# Antibody Fv substitutions against a carrier domain-containing protein

The target was a carrier domain-containing protein from the Microgenomates group.

Target sequence: MDRQDILKTIQTVCSETIGIDPKEITPHADLRDDLGLSLPDIANILTNLQAPLHLVIPKEQVKSLLVDMVTVEDIITFVEDELVMS

Starting Fv, with its heavy (H:) and light (L:) chains each numbered sequentially: VH: EVKLEESGGGLVQPGGSMKLSCVASRFNLEFVIRNWVRQSPEKGLEWVAQIAPELYDYATHYAESVKGRFTISRDDSKSSVYLQMNNLRAEDTGIYYCTGGYYDNWGQGTLVTVSA VL: DIVMTQAAPSVPVTPGESVSISCRSSKSLVNSRGFNMLYWFLQRPGQSPQLLIYRGTKRASGVPDRFSGSGSGTAFTLRISRVEAEDVGVYYCMQDLEFPYTFGAGTKLELK

Folding the sequences together gives this model.
């Protein structure tokens, strides 16, 4: 799965669970300052990436990741790292 | 997309009690802020209550007109949000909707009628 | 409480026309991050409200591009270009800047 597939999955989760326009979701977008997402919104995205990407992200890991999730790129990089490790 | 379904409405006398439920499917909403909104001909759309996810310690907020009478709660293991309504009044009559944090998903609504 | 005012209770329209619906708030809706905490909904007859515009100007997923939101602070406009029959219903604005969240009284879009 390449970066474009991961980005598309993030866009789908955002549009389906919180209604954000997927065109707003680009790798350089700041999750809070550009997209206006709250910490719960970011946790929601991570949680709902598990099924389509075949990942397991324990709830406590979701919470700990929030400090490191500044941009959409940060989510993409995390997913890439998880896919390599699996 | 998220599917929300309210239930539990019906006819009740003033002073009575009723509990509404809202179940979510197709997506995990355990990190989503949840709201109840009601609609009546007299007051239109009126926000009623909110419950935050566990990340925010399940913090709750209420419209002044329902404080002390209504209690919002959630059970994330059942993908459900509840509204316990006590000491009901005629002005509580309306269609009750549950929504998510961005208001992009609404259920079909459940009718609550408070009449003598 | 923040009062949301939709001055027009109804707007008659002929299909194919463009219309604008206004909403004003009693207080600036700009939050600490610079977002306008303003939302537009359409409620078609017999249906639940549907989100059209979030954060004042952003089109929600799946909403046709003939819908657009503009404005900032205390004055907001929903524009519908080339109105279609399916656009008939009641349009509401809402704020979630601070509790209690509040709605406008609605503006009904009616066919002439």
């Amino acid at each position: 799965m390449d970066r474009q597939d991961i980005l598309k999955t993030i866009q789908t989760v955002c549009s389906e669970t919180i209604g954000i326009d997927p065109k707003e979701i680009t790798p350089h977008a700041d999750l809070r300052d550009d997209l206006g997402l709250s910490l719960p919104d970011i946790a929601n995205i991570l949680t709902n990436l598990q099924a389509p990407l075949h990942l397991v992200i324990p709830k406590e890991q979701v919470k700990s990741l929030l400090v490191d999730m500044v941009t959409v790129e940060d989510i993409i990089t995390f997913v890439e790292d998880e896919l390599v490790m699996s | 997309e998220v599917k929300l379904e309210e239930s539990g409405g019906g006819l009740v006398q003033p002073g009575g009690s009723m509990k509404l439920s809202c179940v979510a499917s197709r997506f995990n909403l355990e990190f989503v802020i949840r709201n109840w909104v009601r609609q009546s001909p007299e007051k239109g759309l009126e926000w009623v209550a909110q419950i935050a996810p566990e990340l925010y310690d399940y913090a709750t907020h209420y419209a002044e007109s329902v404080k002390g009478r209504f209690t919002i709660s959630r059970d994330d293991s059942k993908s459900s949000v509840y509204l316990q309504m006590n000491n009901l009044r005629a002005e509580d009559t309306g269609i009750y909707y549950c929504t998510g944090g961005y208001y992009d998903n609404w259920g079909q609504g459940t009718l609550v009628t408070v009449s003598a | 409480d923040i009062v949301m005012t939709q001055a027009a209770p109804s707007v008659p329209v002929t299909p194919g026309e463009s219309v604008s619906i206004s909403c004003r708030s009693s207080k600036s809706l700009v939050n600490s991050r610079g977002f306008n905490m303003l939302y537009w909904f359409l409620q078609r007859p017999g249906q639940s409200p549907q989100l059209l515009i979030y954060r004042g100007t952003k089109r929600a997923s799946g909403v046709p591009d003939r819908f657009s939101g503009s404005g900032s602070g205390t004055a907001f406009t929903l524009r519908i270009s080339r109105v279609e029959a399916e656009d008939v219903g009641v349009y509401y604005c809402m704020q979630d800047l601070e509790f209690p969240y509040t709605f406008g009284a609605g503006t009904k879009l009616e066919l002439k």

All structures and changes in binding were computational predictions, not measurements.

## Heavy-chain loops and light-chain contacts

In round 1, H:P53D/H:Y103M was predicted to be strongly damaging relative to the starting Fv, which remained the parent sequence (the best design so far). H:Pro53 in CDR-H2 had rested on target Pro40, which the aspartate only grazed, while neither residue at H:103 in CDR-H3 made a steady contact. CDR-H1 gained contacts with target Pro40 and Asn44, but the heavy-chain N-terminus lost those with target Glu16 and Thr17. This suggested a shift in how the Fv sat, attributable to either substitution.

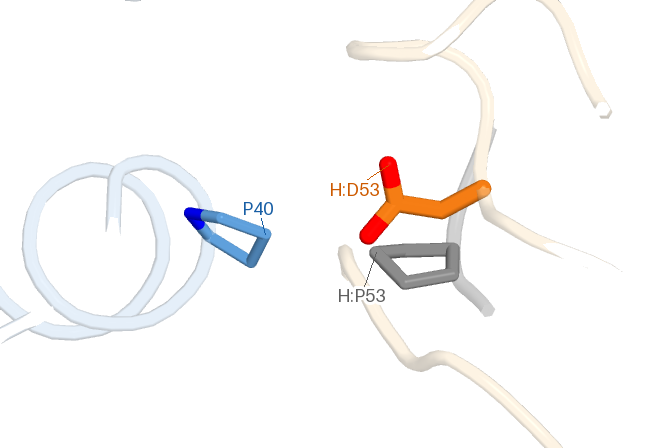
H:P53D is shown beside target Pro40, with the old side chain in gray, the new one in orange and the target in blue. Dashes in these pictures mark polar contacts in a single prediction; some don't hold up in repeat predictions, and the text doesn't count them.

Round 2 introduced H:Y102D/L:F35Y, and the predicted effect was strongly negative. H:Tyr102 in CDR-H3 had lain against target Ile18 and Asp41 and hydrogen-bonded to the Gly36 backbone, while L:Phe35 in CDR-L1 had covered target Asp33, Asp34 and Gly36. The variant could not be placed reliably on the target, so its contacts were unknown. A new carboxylate near target Asp41 may have been repelled.

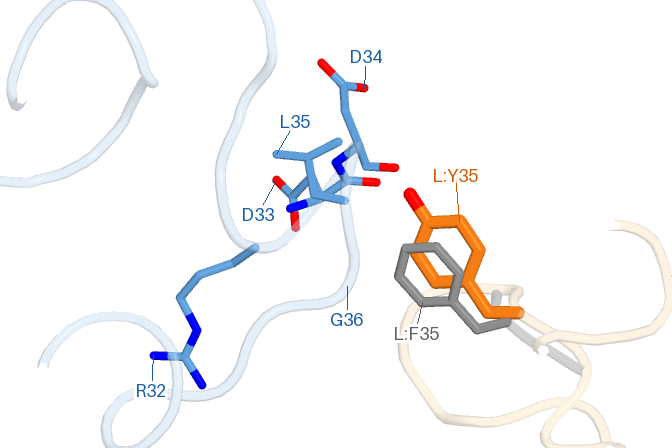
L:F35Y is overlaid on the parent pose beside target Arg32, Asp33, Asp34, Leu35 and Gly36.

H:F27Y/H:F31V/H:P53A/H:L55M, in round 3, was predicted to be highly damaging. In CDR-H1, H:Phe27 had contacted target Glu16 and Thr17, and H:Phe31 had spanned the target's helical residues Ala43, Asn44, Thr47, Lys59 and Val62. In CDR-H2, H:Pro53 and H:Leu55 had shared target Pro40, with the leucine also reaching Leu39 and Leu66. No dependable binding mode emerged. Valine may have been too small to replace the ring, although its effect was not isolated.

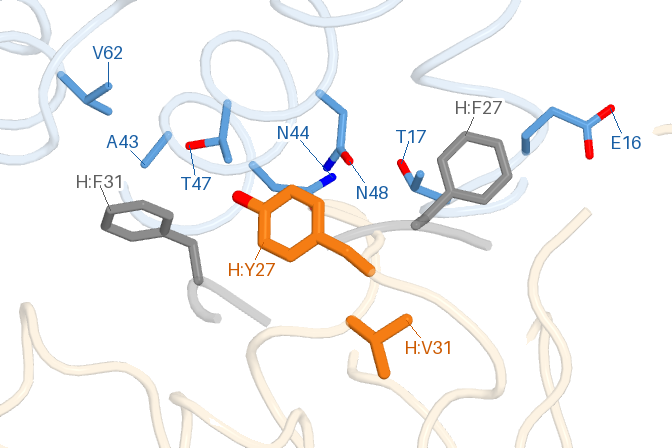
H:F31V and H:F27Y are superimposed on the parent pose near target Glu16, Thr17, Ala43, Asn44 and Val62.

For H:F31T/L:Y54H/L:R55F/L:A60N in round 4, the predicted effect was again strongly negative, and the docking was uncertain. Besides removing the H:Phe31 ring, this set replaced framework L:Tyr54, which had contacted target Ile20 and hydrogen-bonded to the Asp21 backbone. In CDR-L2, L:Arg55 had donated a hydrogen bond to the target's Gly36 backbone, which a phenylalanine side chain cannot do. L:Ala60 had only brushed target Gly19.

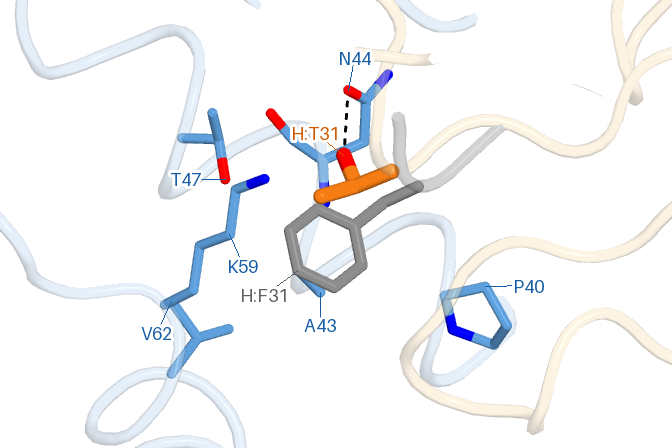
H:F31T is shown among target Pro40, Ala43, Asn44, Thr47, Lys59 and Val62.

## Around target Gly19, Asp33 and Asn44

In round 5, H:P53D/H:D104F/L:F35H/L:M37Q was predicted to be advantageous and became the parent sequence. H:Phe104 in CDR-H3 gave up the aspartate's hydrogen bond to the target's Gly19 backbone but stayed against Ile18 and Gly19, a largely nonpolar surface that plausibly suited a ring. L:His35 traded the phenylalanine's broader packing for a hydrogen bond to the backbone of target Asp33, and L:37 made no steady contact before or after. Elsewhere, H:Leu55 reached target Lys63, L:Arg55 bonded to the target's Leu35 backbone, and H:Phe31 lost target Thr47.

H:Asp53 retained contact with target Pro40 here. The damage in round 1 may therefore have come from H:Y103M or from the different sequence context.

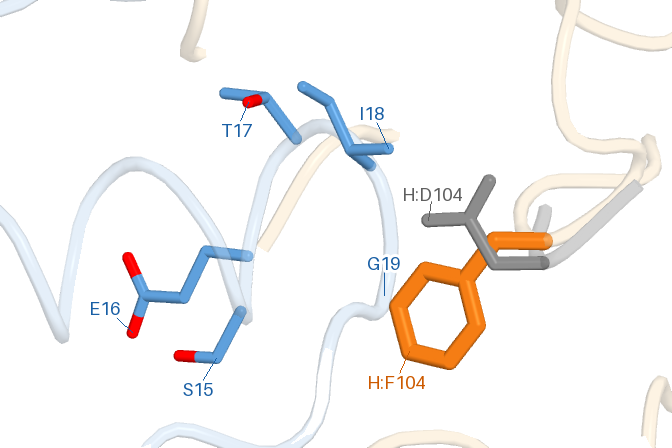
H:D104F is shown against target Ser15, Glu16, Thr17, Ile18 and Gly19.

Round 6 added H:L29A/L:T57S, with a positive predicted effect, and both were carried forward. H:Leu29 in CDR-H1 had been marginally in touch with target Asn44, whereas the alanine had no stable contact, nor did either residue at L:57 in CDR-L2. H:Glu54 gained packing against target Lys63, and H:Val32 lost target Asn44. These small changes did not readily explain the improvement.

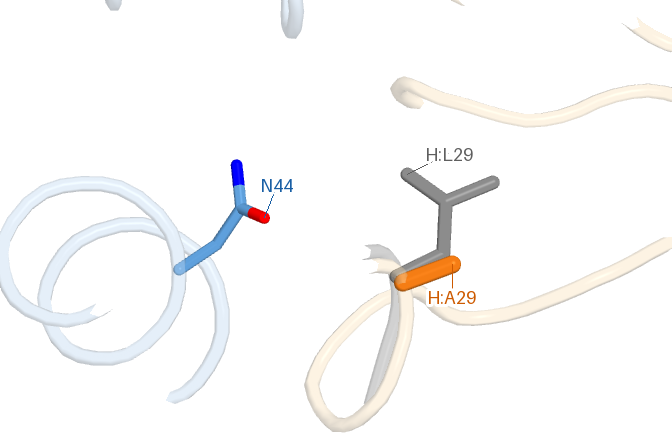
H:L29A is shown near target Asn44.

The round 7 pair, L:Y54F/L:S61V, was predicted to be severely damaging and gave no trustworthy complex. Phenylalanine lacked the hydroxyl with which L:Tyr54 had bonded to the target's Asp21 backbone. L:Ser61 in CDR-L2 had sat against target Ser15 and Gly19, forming a main-chain hydrogen bond with the latter, and a branched valine might have crowded that close approach. Either substitution could have been responsible.

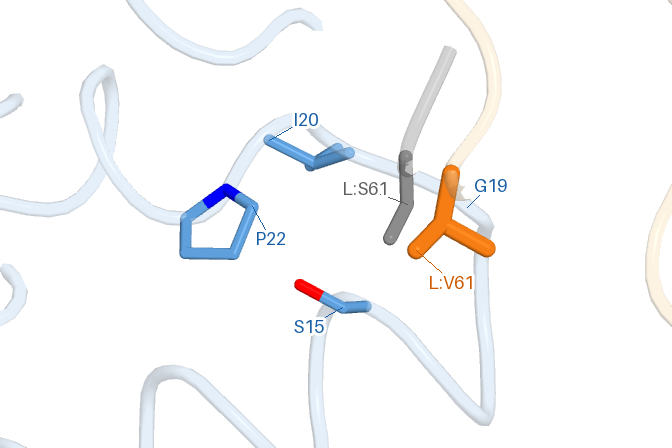
L:S61V is shown with target Ser15, Gly19, Ile20 and Pro22.

In round 8, H:N105R/L:R33D had a negative predicted effect and was not kept. H:Arg105 in CDR-H3 hydrogen-bonded to the backbone of target Glu16, which the asparagine had only skimmed. In CDR-L1, however, L:Asp33 lost the arginine's salt bridge to target Asp33 and its packing against target Arg32, and L:His35 no longer rested on target Asp33. These losses apparently outweighed both the new bond and any relief of repulsion between the arginines.

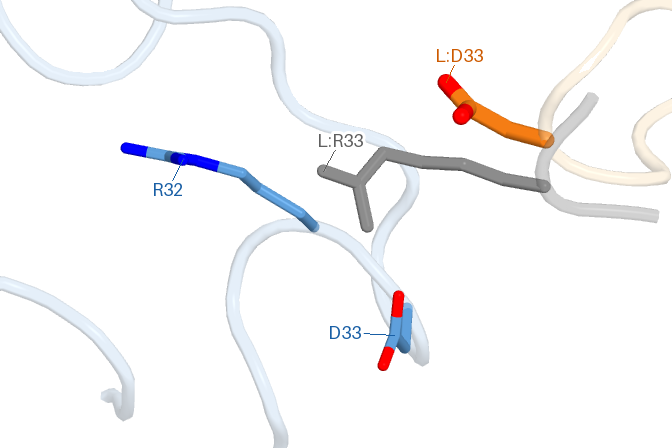
L:R33D is shown opposite target Arg32 and Asp33.

## Aromatic side chains across the interface

Round 9 combined H:F31K/H:G101S/L:H35Y/L:S61D, which was predicted to be strongly damaging. The variant's placement was unresolved, but the parent contacts suggested several liabilities. Lysine put a positive charge where H:Phe31 had met target Lys59, Val62 and Lys63, and aspartate brought a charge to the close contact at target Gly19. Larger residues also replaced L:His35, at target Asp33, and H:Gly101 of CDR-H3, at the edge of target Thr17 and Ile18.

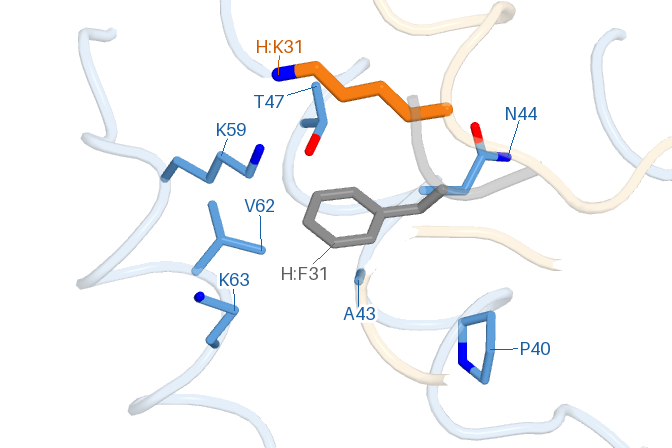
H:F31K is overlaid on the parent pose among target Ala43, Asn44, Lys59, Val62 and Lys63.

The predicted effect of H:Y56F/L:Y54P in round 10 was sharply negative, and no reliable pose was obtained. H:Tyr56 in CDR-H2 had leaned on target Pro40, and phenylalanine preserved its ring. Proline seemed the likelier cause, since it removed the side chain that had engaged target Ile20 and Asp21 and could have distorted the framework.

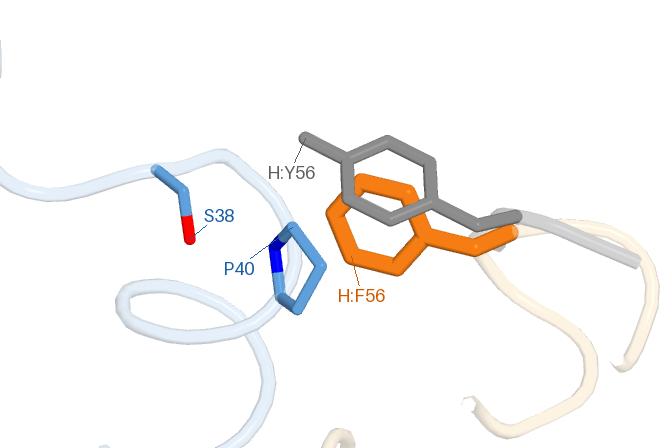
H:Y56F is superimposed on the parent pose beside target Ser38 and Pro40.

In round 11, H:R34W/H:Y102N was predicted to be advantageous, and the variant became the parent sequence. H:Tyr102 had by then been contacting target Ile18 and hydrogen-bonding to Ser38, and the asparagine kept only the Ile18 contact. Neither residue at H:34 in CDR-H1 steadily touched the target. However, H:Ile33 now met target Pro40 and H:Asn105 bonded to the target's Glu16 backbone, so the benefit may have arisen indirectly through repositioned loops.

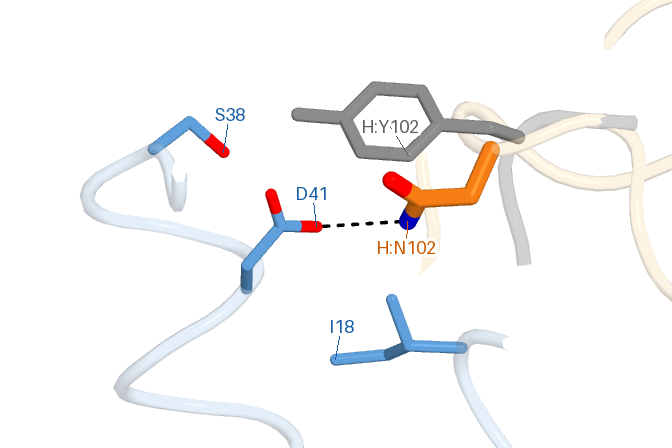
H:Y102N is shown with target Ile18, Ser38 and Asp41.

## The target's lysine-bearing helix, Pro40 and Ile18

Round 12 tested H:E54D/H:L55D in CDR-H2, with a strongly negative predicted effect. H:Glu54 had formed salt bridges with target Lys59 and Lys63, whereas the aspartate reached only Lys63. H:Leu55 had nestled among target Leu39, Pro40, Lys63 and Leu66, but H:Asp55 scarcely reached Leu39 and Pro40, probably because a short, charged side chain was ill suited to this hydrophobic patch. H:Val2, H:Phe31 and H:Asn105 also lost contacts.

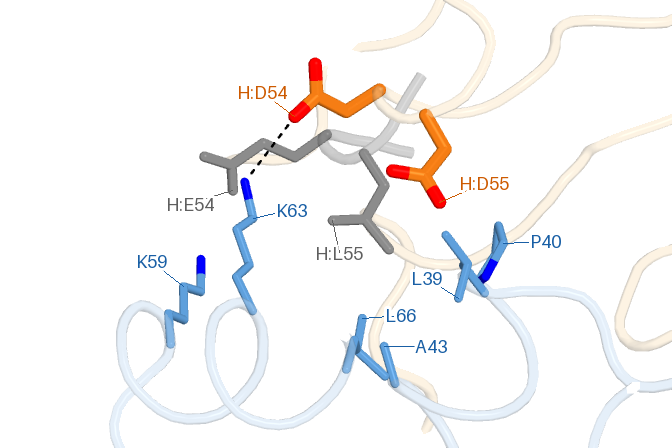
H:L55D and H:E54D are shown with target Leu39, Pro40, Lys59, Lys63 and Leu66.

H:E30D/H:N102I followed in round 13 and was predicted to be highly damaging, leaving the binding geometry undefined. Shortening H:Glu30 in CDR-H1 may have broken its salt bridge to target Lys59. Alternatively, a branched, nonpolar isoleucine may have fitted poorly beside target Ile18, where tyrosine and asparagine, both neutral with polar groups, had been accommodated.

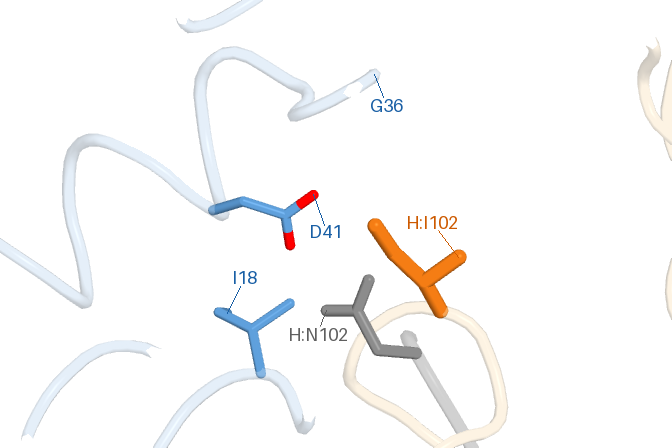
H:N102I is shown near target Ile18, Gly36 and Asp41.

In round 14, the predicted effect of H:F31S/H:I33L was strongly negative. H:Leu33 preserved the contact with target Pro40, but H:Ser31 merely grazed target Asn44, where the ring had stretched from Ala43 to Lys63. H:Phe27 lost target Thr17, and H:Asn28 lost target Thr47 and Asn48. New packing by H:Val32 and a salt bridge from H:Asp53 to target Lys59 did not compensate. The missing ring was the more plausible cause.

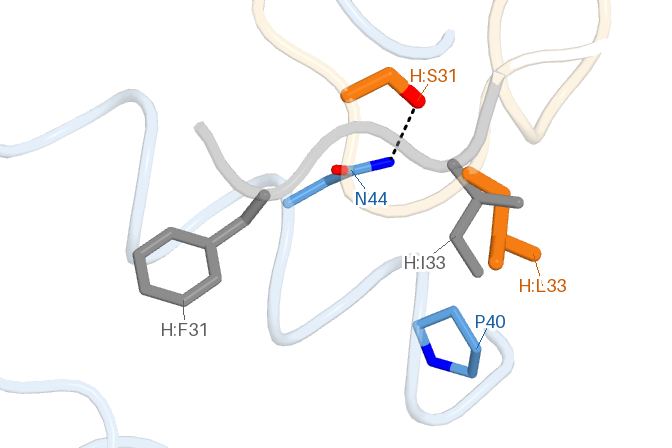
H:F31S and H:I33L are shown near target Pro40 and Asn44, with the parent Fv overlaid on the variant's pose.

The round 15 substitutions, H:I33T/L:S61A, were predicted to be tolerated, with essentially no change, and the parent sequence was retained. L:Ala61 kept the serine's contacts with target Ser15 and Gly19, including the main-chain hydrogen bond, suggesting that small size mattered more than the hydroxyl. H:Thr33 let go of target Pro40, and H:Asn102 and H:Asn105 lost contacts with target Ile18 and Glu16, respectively, at no evident net cost.

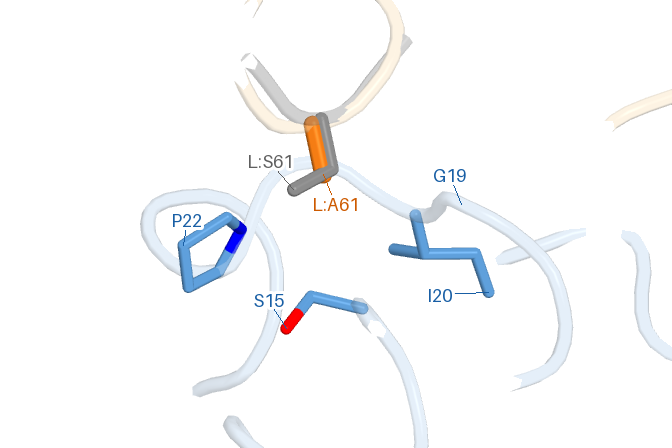
L:S61A is shown with target Ser15, Gly19, Ile20 and Pro22.

In round 16, H:I33V/H:E54D had a roughly neutral predicted effect and was not carried forward. H:Val33 still met target Pro40. H:Asp54 bridged to target Lys59 and Lys63 but lay near the like-charged Glu60, while H:Tyr58 gained a hydrogen bond to target Lys59. Tolerance of H:E54D here pointed to H:L55D as the main liability in round 12.

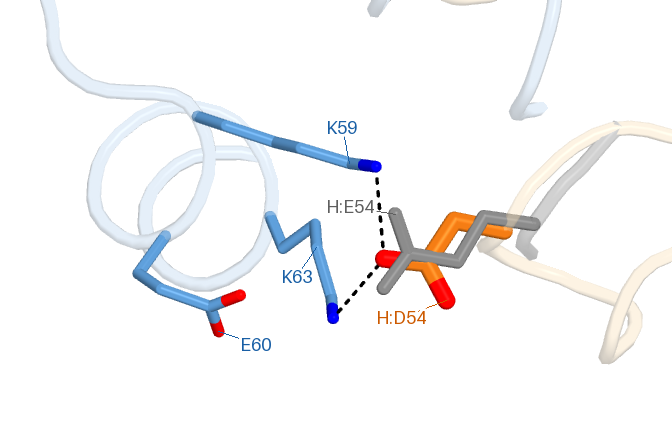
H:E54D is shown beside target Lys59, Glu60 and Lys63.

## The interface as a whole

The best design was that of round 11, predicted to be strongly advantageous over the start. It carried H:L29A/H:R34W/H:P53D/H:Y102N/H:D104F and L:F35H/L:M37Q/L:T57S.

Final sequence: VH: EVKLEESGGGLVQPGGSMKLSCVASRFNAEFVIWNWVRQSPEKGLEWVAQIADELYDYATHYAESVKGRFTISRDDSKSSVYLQMNNLRAEDTGIYYCTGGNYFNWGQGTLVTVSA VL: DIVMTQAAPSVPVTPGESVSISCRSSKSLVNSRGHNQLYWFLQRPGQSPQLLIYRGSKRASGVPDRFSGSGSGTAFTLRISRVEAEDVGVYYCMQDLEFPYTFGAGTKLELK

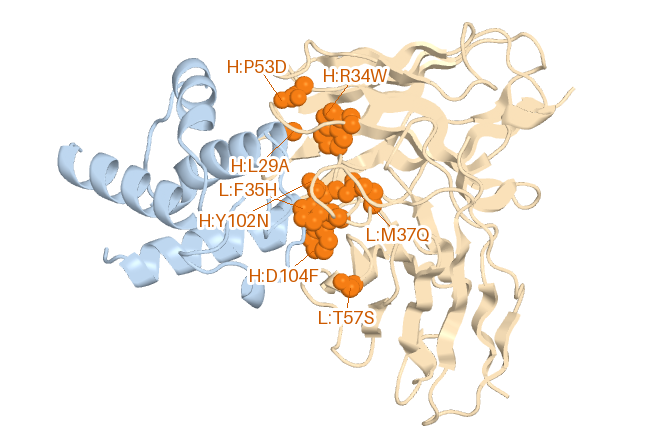
The whole final complex is shown with the target in pale blue, the Fv in pale orange and the side chains that differ from the start as orange spheres.

Because substitutions always came in groups, preferences at single positions remained inferences. On the target's helices, the predictions favored hydrophobic anchors, namely H:Phe31 against Ala43 and Val62 and H:Leu55 against Leu39, Pro40 and Leu66, flanked by acids at H:30 and H:54 facing target Lys59 and Lys63. Along target Ser15 to Asp21, they favored phenylalanine at H:104, a neutral polar residue at H:102, tyrosine at L:54 and serine or alanine at L:61. At target Asp33, they favored L:Arg33 and L:His35.

The predictions argued against small or charged residues at H:31, aspartate at H:55 or L:33, aspartate or isoleucine at H:102, tyrosine at L:35, larger residues at L:61 and replacement of L:Tyr54.